Biochemist: The target is a bacterial DUF2267 domain-containing protein: MSTNGLEVFDKTLQTTHIWLNEITAEIGPDRQVAWKVLSTVLHKLRDRLPVEVCAHLSAELPLLIRGVFYDQYQPARQPSDCRDFDEFTAEVSEWLTDTRPVDPKDAILSVFRALSRHLPEGQVRKVQEALPGDIREAWRNAALDVHPPPVQGERGRYGETGEPARA

The starting binder is a nanobody: QVQLVESGGGLVQAGGSLRLSCAASGFTFSIYLMAWYRQAPGKQRELVAAILPPGLTESADFVKGRFTISRGNAKNTVYLQMNSLSVEDTAVYYCATQFVGRDTFVPDYWGQGTQVTVSS

In silico complex, binder last:
């Protein structure tokens, strides 16, 4: 490593930056706001999933994002009750009030699209099926045009674009 | 306003130990990586160790096995436990930080430094 650089974490940070680039493209260029959006939506999603679904979902997340997913997690209090997408949106909106204005539905859908883009389709489907139907359908509708990273010659669900399957 | 305040430096005998602390304020600690650098007289500043918010660490080869970085997120503090010190470890030690979502790999903010002097 150079005397000034933190390249020792290069691979770990690069995958996080990819997610943030996608989120900023949808909700605005402030990367700290994008990070707050990512963490807030992941926390609210996590808290509405059974513990075993959380374990499977988190195993598919990039390392730094997985750390965000588990921050302040209290599995003994899970899952929280949530009736529909509007209630989910209101809860996310409450946690975003200390940032620059972001449409809370746009924020939620940007994270859902990132999850659909980067995680195996089967795992995304299992997470969606564990959610109330209104939230599940909002996610599915938002992700209809999501394309996986441009990869030819499939090598399993993550091929050359998935972090855990690179070996 | 971002502040990083190092403490715990001082004079120590070769073979001894010190624990450095860096108290952080003015930013959301949980989304910043923290690092320790050092600069000996007449030398360039060099990375000693770094830690990501979830606890993943890396250390320079010259300190592996002797120095351990850790963070207390509840106290907004990062630590450097320094064991088996030698005269070559004499330097000013700096705390530094960077937002993990930054698209560069150079720290955003630096502390004022704390002197560590190892006597033979």
């Amino acid at each position: 490593m150079s005397t000034n650089g933190l390249e020792v974490f290069d691979k770990t940070l690069q995958t996080t930056h990819i997610w943030l680039n996608e989120i900023t493209a949808e909700i605005g260029p402030d990367r700290q706001v994008a990070w707050k959006v990512l963490s807030t939506v992941l926390h609210k999603l996590r808290d509405r999933l059974p513990v075993e679904v959380c374990a499977h979902l988190s195993a598919e997340l990039p390392l730094l994002i997985r750390g965000v997913f588990y921050d302040q997690y209290q599995p003994a209090r899970q899952p929280s009750d949530c009736r529909d997408f509007d209630e989910f949106t209101a809860e996310v909106s409450e946690w975003l009030t200390d940032t620059r204005p972001v449409d809370p539905k746009d924020a939620i859908l940007s994270v859902f699209r990132a999850l659909s883009r980067h995680l195996p389709e089967g795992q995304v489907r299992k997470v969606q099926e564990a959610l109330p139907g209104d939230i599940r359908e909002a996610w599915r509708n938002a992700a209809l045009d999501v394309h996986p990273p441009p990869v030819q010659g499939e090598r399993g669900r993550y091929g050359e674009t998935g972090e855990p399957a690179r070996a | 306003q971002v502040q990083l305040v190092e403490s715990g430096g001082g004079l120590v005998q070769a073979g001894g130990s010190l624990r450095l602390s860096c108290a952080a304020s003015g930013f959301t600690f949980s989304i910043y990586l923290m690092a320790w650098y050092r600069q000996a007289p007449g030398k360039q500043r060099e990375l000693v160790a770094a830690i990501l918010p979830p606890g993943l660490t890396e250390s320079a080869d010259f300190v592996k096995g002797r120095f351990t970085i850790s963070r207390g997120n509840a106290k907004n503090t990062v630590y450097l436990q320094m064991n088996s010190l030698s005269v070559e470890d004499t330097a000013v030690y700096y705390c530094a930080t960077q937002f993990v979502g930054r698209d560069t790999f150079v720290p955003d903010y630096w502390g004022q430094g704390t002197q560590v002097t190892v006597s033979s």

How does it sit?

Structural biologist: Mostly against the target's helices. Numbering sequentially along each chain, CDR1 reaches target Gln32 and Trp35, CDR2 covers target Phe9, Leu63 and Leu64, and CDR3 stretches from target Leu6 past His17 to Trp35. All structures and effects here are computed predictions, unverified by measurement. Each design builds on the template, the best so far.

Biochemist: How would you categorise S59Y+Q98G in the binder?

Structural biologist: Ser59 has no stable contact, while Gln98 rests on target Leu6. The pair is predicted to reduce affinity. No reliable binding arrangement emerges, and neither substitution can be blamed individually.

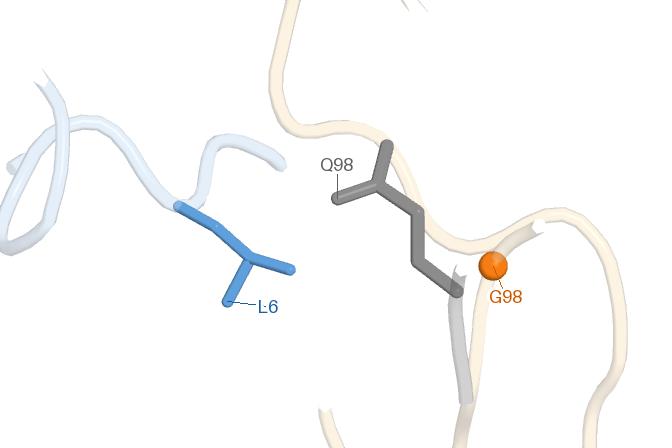
Q98G overlaid on the template's pose near target Leu6, with the old side chain gray, the new orange and target residues blue. These views use one predicted model apiece and draw its polar contacts as dashes; only those that persist from model to model count as bonds in the text.

Biochemist: Could D103E+T104H weaken the interaction?

Structural biologist: Asp103 grazes target His17, and Thr104 has no consistent partner. Weakening is unlikely; predicted binding strengthens, and this becomes the template. Glu103 lies against target Gln14 and His17, while His104 brushes Asp10, Leu13 and Gln14. Longer side chains may reach this helix better, though neighbouring contacts also rearrange.

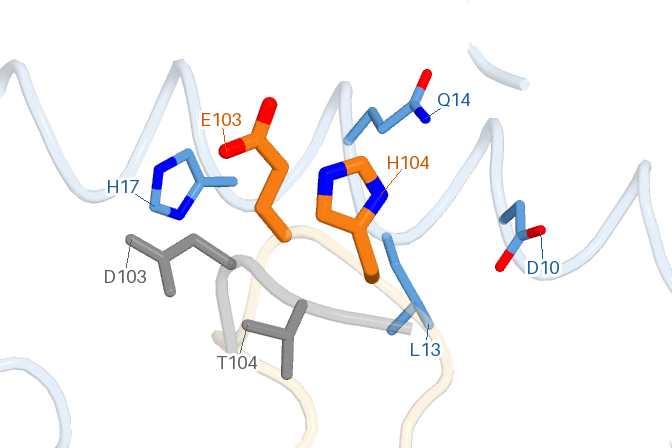
D103E+T104H with target Asp10, Leu13, Gln14 and His17.

Biochemist: Does L33I+V100A sacrifice predicted binding strength?

Structural biologist: Leu33 meets target Leu13, and Val100 sits against target Trp35 and Leu64. Yes, a large loss is predicted, with no dependable placement. Alanine may underfill that hydrophobic spot, but Ile33 could also contribute.

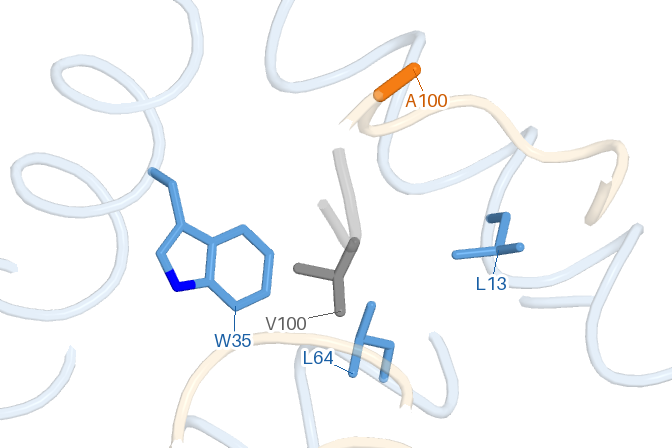
V100A overlaid on the template's pose, with target Leu13, Trp35 and Leu64.

Biochemist: Is L56R+F99L harmful or helpful?

Structural biologist: Leu56 touches target Leu63, and Phe99 covers target Arg31, Gln32 and Trp35. Harmful, the prediction says, and the new contacts are uncertain. Either a charge on a greasy patch or the lost aromatic ring could be responsible.

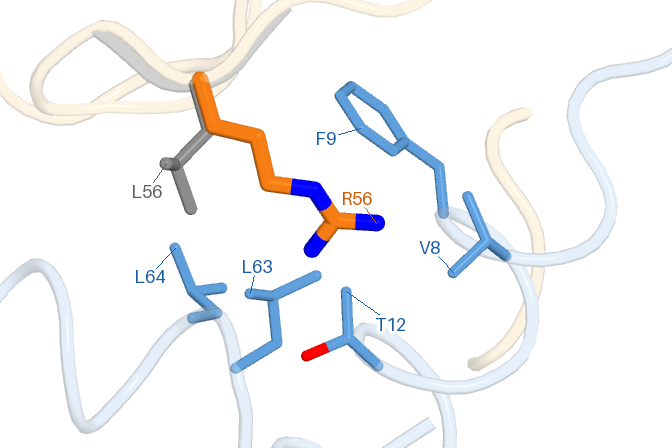
L56R overlaid on the template's pose, with target Val8, Phe9, Thr12, Leu63 and Leu64.

Biochemist: Can V100L, replacing the valine against target Trp35 and Leu64, be regarded as beneficial?

Structural biologist: No, it is predicted to be highly detrimental. The binder finds no convincing position. Leucine is hydrophobic too, so the site probably selects for valine's compact shape.

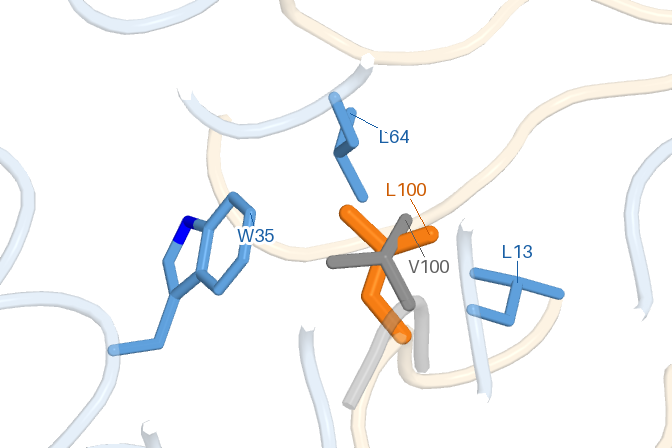
V100L with target Leu13, Trp35 and Leu64.

Biochemist: Rank Q98L against the template: which is predicted to bind more strongly?

Structural biologist: Gln98 now only skims target Leu13. The template is predicted to bind far more strongly, and the variant cannot be placed reliably. So faint a contact doesn't explain that; perhaps glutamine supports the CDR3 conformation.

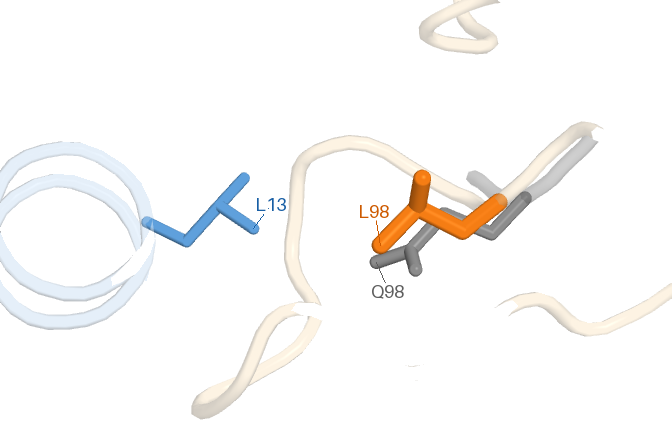
Q98L with target Leu13.

Biochemist: Which category fits I31P+P54A?

Structural biologist: Ile31 leans on target Gln32 and Trp35, and Pro54 on target Leu64, Gly67 and Val68. Strongly affinity-reducing, as modelled, with no trustworthy geometry. Proline restricts the backbone, so adding one and removing another could disturb both loops.

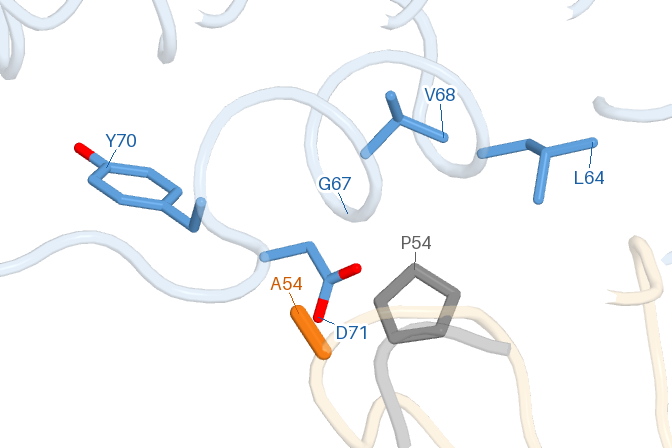
P54A with target Leu64, Gly67, Val68, Tyr70 and Asp71.

Biochemist: Could E58W+E103N weaken modelled binding?

Structural biologist: Glu58 contacts target Leu6, Val8 and Phe9, and Glu103 contacts target Gln14 and His17. Yes, severe weakening is expected, and the placement is unresolved. Tryptophan may crowd the target's first helix, or the shorter asparagine may lose reach.

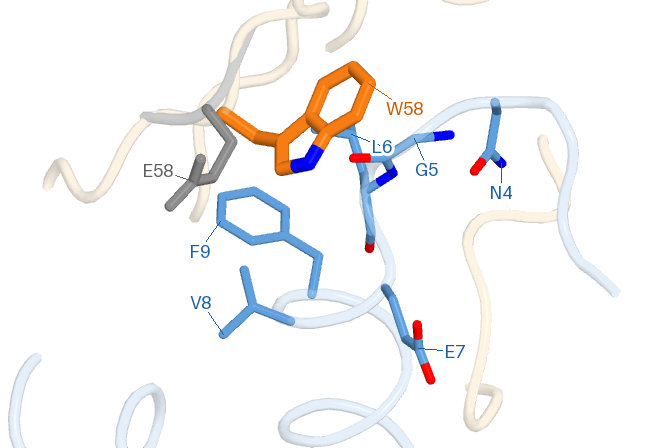
E58W overlaid on the template's pose, with target Asn4 through Phe9.

Biochemist: Does I31Y, at the contact with target Gln32 and Trp35, sacrifice strength?

Structural biologist: No, predicted strength improves greatly, making this the template. Tyr31 keeps the same partners, and binder Phe105 picks up target Phe9. A broad aromatic ring plausibly covers Trp35 better than a branched aliphatic chain.

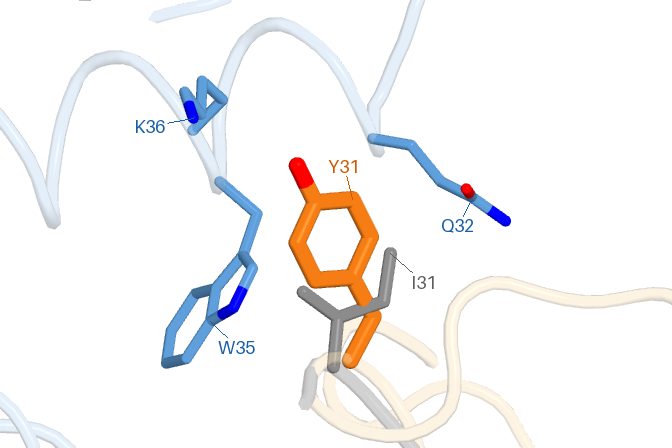
I31Y with target Gln32, Trp35 and Lys36.

Biochemist: Does Q98I+V100I harm or help the complex?

Structural biologist: Gln98 grazes target Leu13, while Val100 nestles against target Trp35 and Leu64. The pair is predicted to harm it. Both isoleucines retain those contacts, but binder Pro54 loses target Val68. Extra bulk at 100 or lost polarity at 98 may disturb the fit.

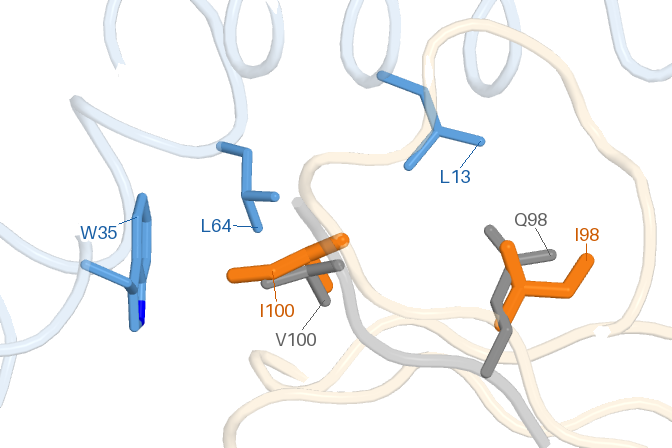
Q98I+V100I with target Leu13, Trp35 and Leu64.

Biochemist: Would you call P54F+E58A beneficial?

Structural biologist: Pro54 lies on target Leu64, Gly67 and Val68, and Glu58 now on target Gly5 and Phe9. Yes, computed binding improves, and both substitutions join the template. Their existing contacts persist, with Phe54 adding target Asp71 and Ala58 adding target Met1, although binder Leu47 loses target Leu6. The ring may cover more helix while alanine accommodates the target's N-terminus, but their contributions aren't separated.

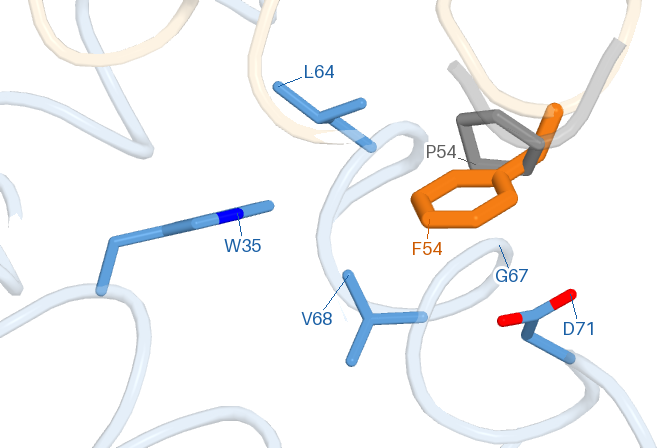
P54F with target Trp35, Leu64, Gly67, Val68 and Asp71.

Biochemist: Which is expected to bind more strongly, S59D or the template?

Structural biologist: Ser59 now shares a backbone-to-backbone hydrogen bond with target Ser2. The designs look equivalent in predicted strength, so the template stays. Asp59 loses that bond and merely brushes target Thr3, suggesting the bond contributes little.

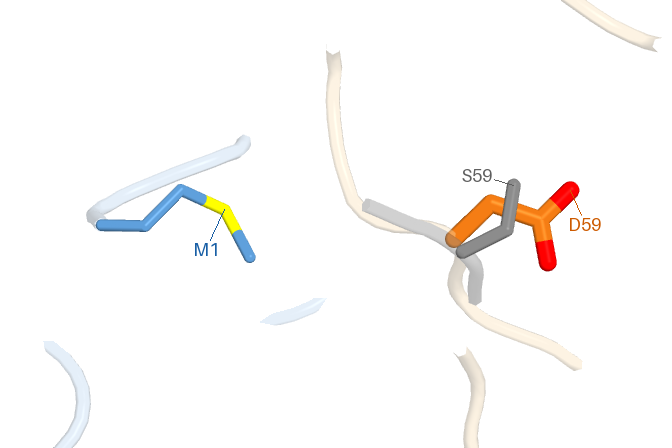
S59D with target Met1.

Biochemist: Is S59M+H104K predicted to be affinity-enhancing, affinity-reducing or neutral?

Structural biologist: Ser59 has that bond to target Ser2, and His104 lightly touches target Leu13. Neutral, by prediction, so neither is kept. Met59 skims target Thr3, and Lys104 skims Leu13. Both positions seem peripheral enough to tolerate different chemistry.

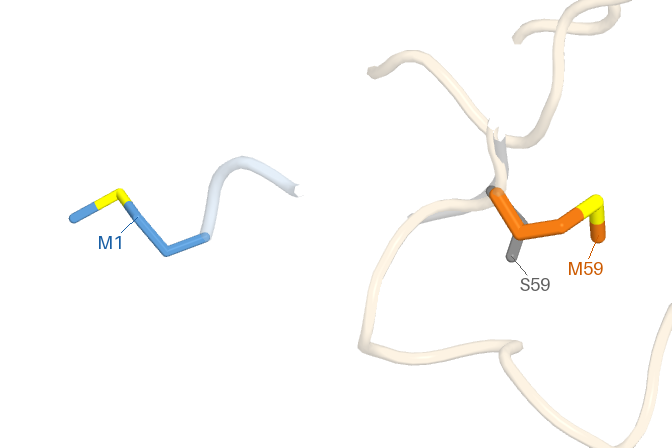
S59M with target Met1.

Biochemist: Might Y31H+R102L weaken the interaction?

Structural biologist: Tyr31 covers target Gln32 and Trp35, while Arg102 just reaches target Leu13 and His17. Yes, weaker binding is expected. His31 hydrogen-bonds to Gln32 and still meets Trp35, Leu102 stays marginal, and binder Phe99 loses target Leu20. The new bond may not repay the smaller ring, though losing arginine could matter too.

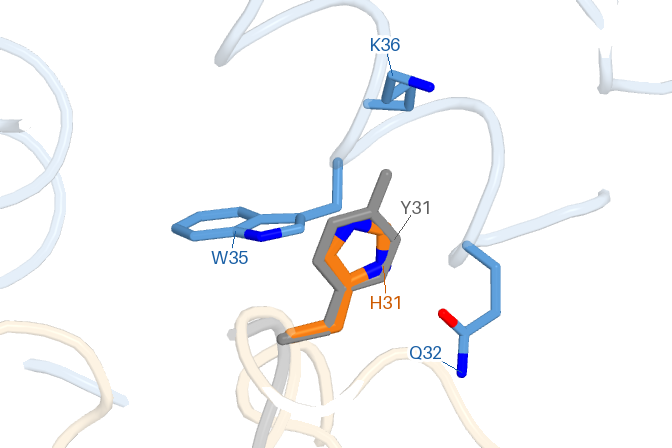
Y31H with target Gln32, Trp35 and Lys36.

Biochemist: Does Y31R+E103Y cost computed binding strength?

Structural biologist: Tyr31 rests on target Gln32 and Trp35, and Glu103 on target His17. Yes, the predicted cost is large. Yet Arg31 hydrogen-bonds to Gln32 and retains Trp35, while Tyr103 meets target Gln14 and His17. These contacts don't explain the loss.

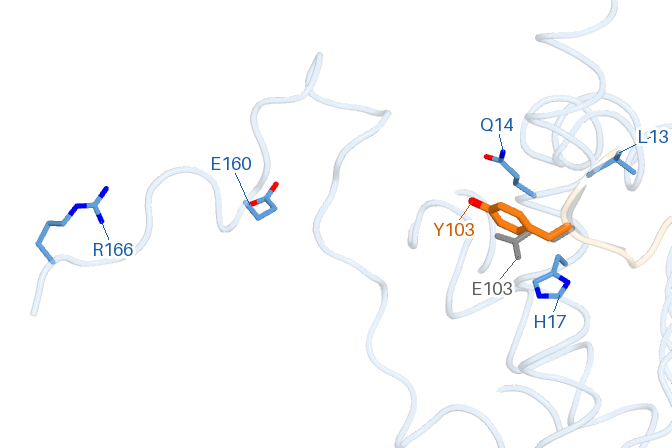
E103Y with target residues including Leu13, Gln14 and His17.

Biochemist: Is Y31I alone, replacing the ring against target Gln32 and Trp35, harmful or helpful?

Structural biologist: Harmful to modelled binding. Ile31 touches the same pair, again suggesting that tyrosine's advantage lies in how fully it covers them.

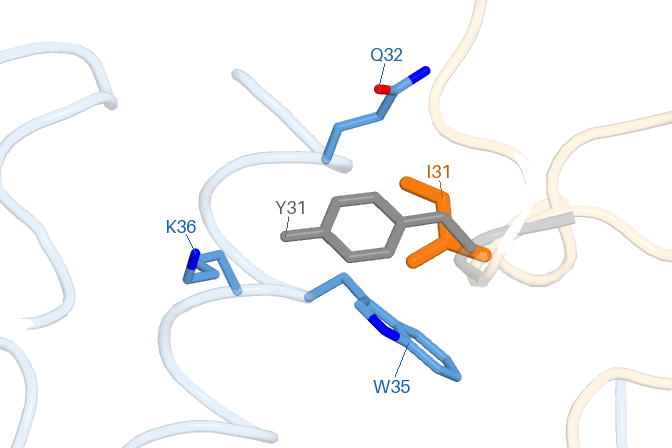
Y31I with target Gln32, Trp35 and Lys36.

Biochemist: Can S59G+F99V be considered beneficial?

Structural biologist: Ser59 bonds to target Ser2, and Phe99 spans target Leu20, Arg31, Gln32 and Trp35. No, it is predicted to be very detrimental. Gly59 has no lasting contact, Val99 keeps only Gln32, and the binder shifts: its Tyr31 and Tyr32 lose target Gln32, and Tyr31 gains target Ser39 and His43. Since position 59 tolerates other substitutions, the missing ring is the likelier cause, though it isn't isolated.

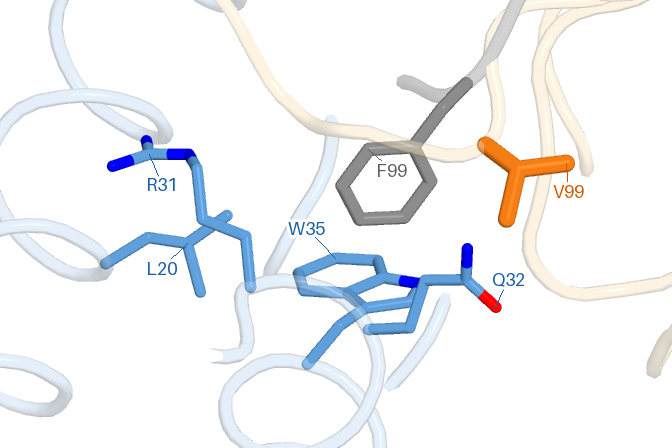
F99V with target Leu20, Arg31, Gln32 and Trp35.

Biochemist: Which design ranks highest overall?

Structural biologist: The one carrying I31Y+P54F+E58A+D103E+T104H, with a confidently modelled interface and far stronger predicted binding than the start: QVQLVESGGGLVQAGGSLRLSCAASGFTFSYYLMAWYRQAPGKQRELVAAILPFGLTASADFVKGRFTISRGNAKNTVYLQMNSLSVEDTAVYYCATQFVGREHFVPDYWGQGTQVTVSS

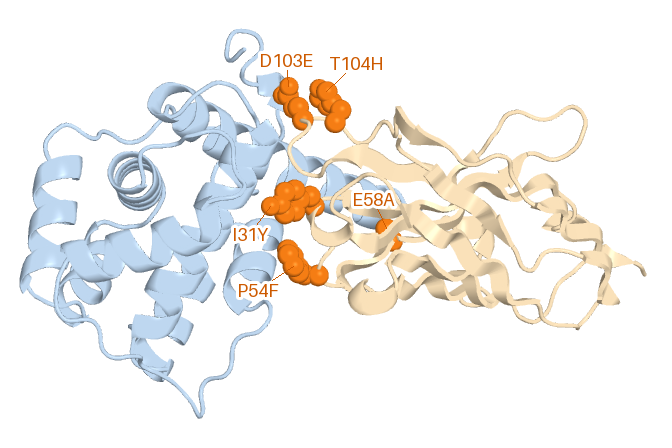
The final complex, target pale blue and binder pale orange, with side chains that differ from the start as orange spheres.

Biochemist: What does this target want from a binder?

Structural biologist: The predictions favor surrounding target Trp35 with aromatic Tyr31 and Phe99 and compact Val100. Single substitutions support Tyr31, Val100 and also Gln98, despite its scant contact. In CDR2, hydrophobic Ala50, Leu52 and Leu56 cover target Phe9, while binder Tyr32 hydrogen-bonds to target Gln32 and the Gly101 backbone to target His17 and Arg31. Evidence from pairs favors Phe54 over the target's Leu64 patch, small Ala58 by its N-terminus, and Glu103 against its His17. Binder positions 59 and 104 appear more permissive.

The predictions disfavor resizing Val100 or replacing Gln98 or Tyr31 and, less certainly, removing the Phe99 ring, putting arginine at 56 or tryptophan at 58. Here, close shape matching appears to count for more than an extra hydrogen bond.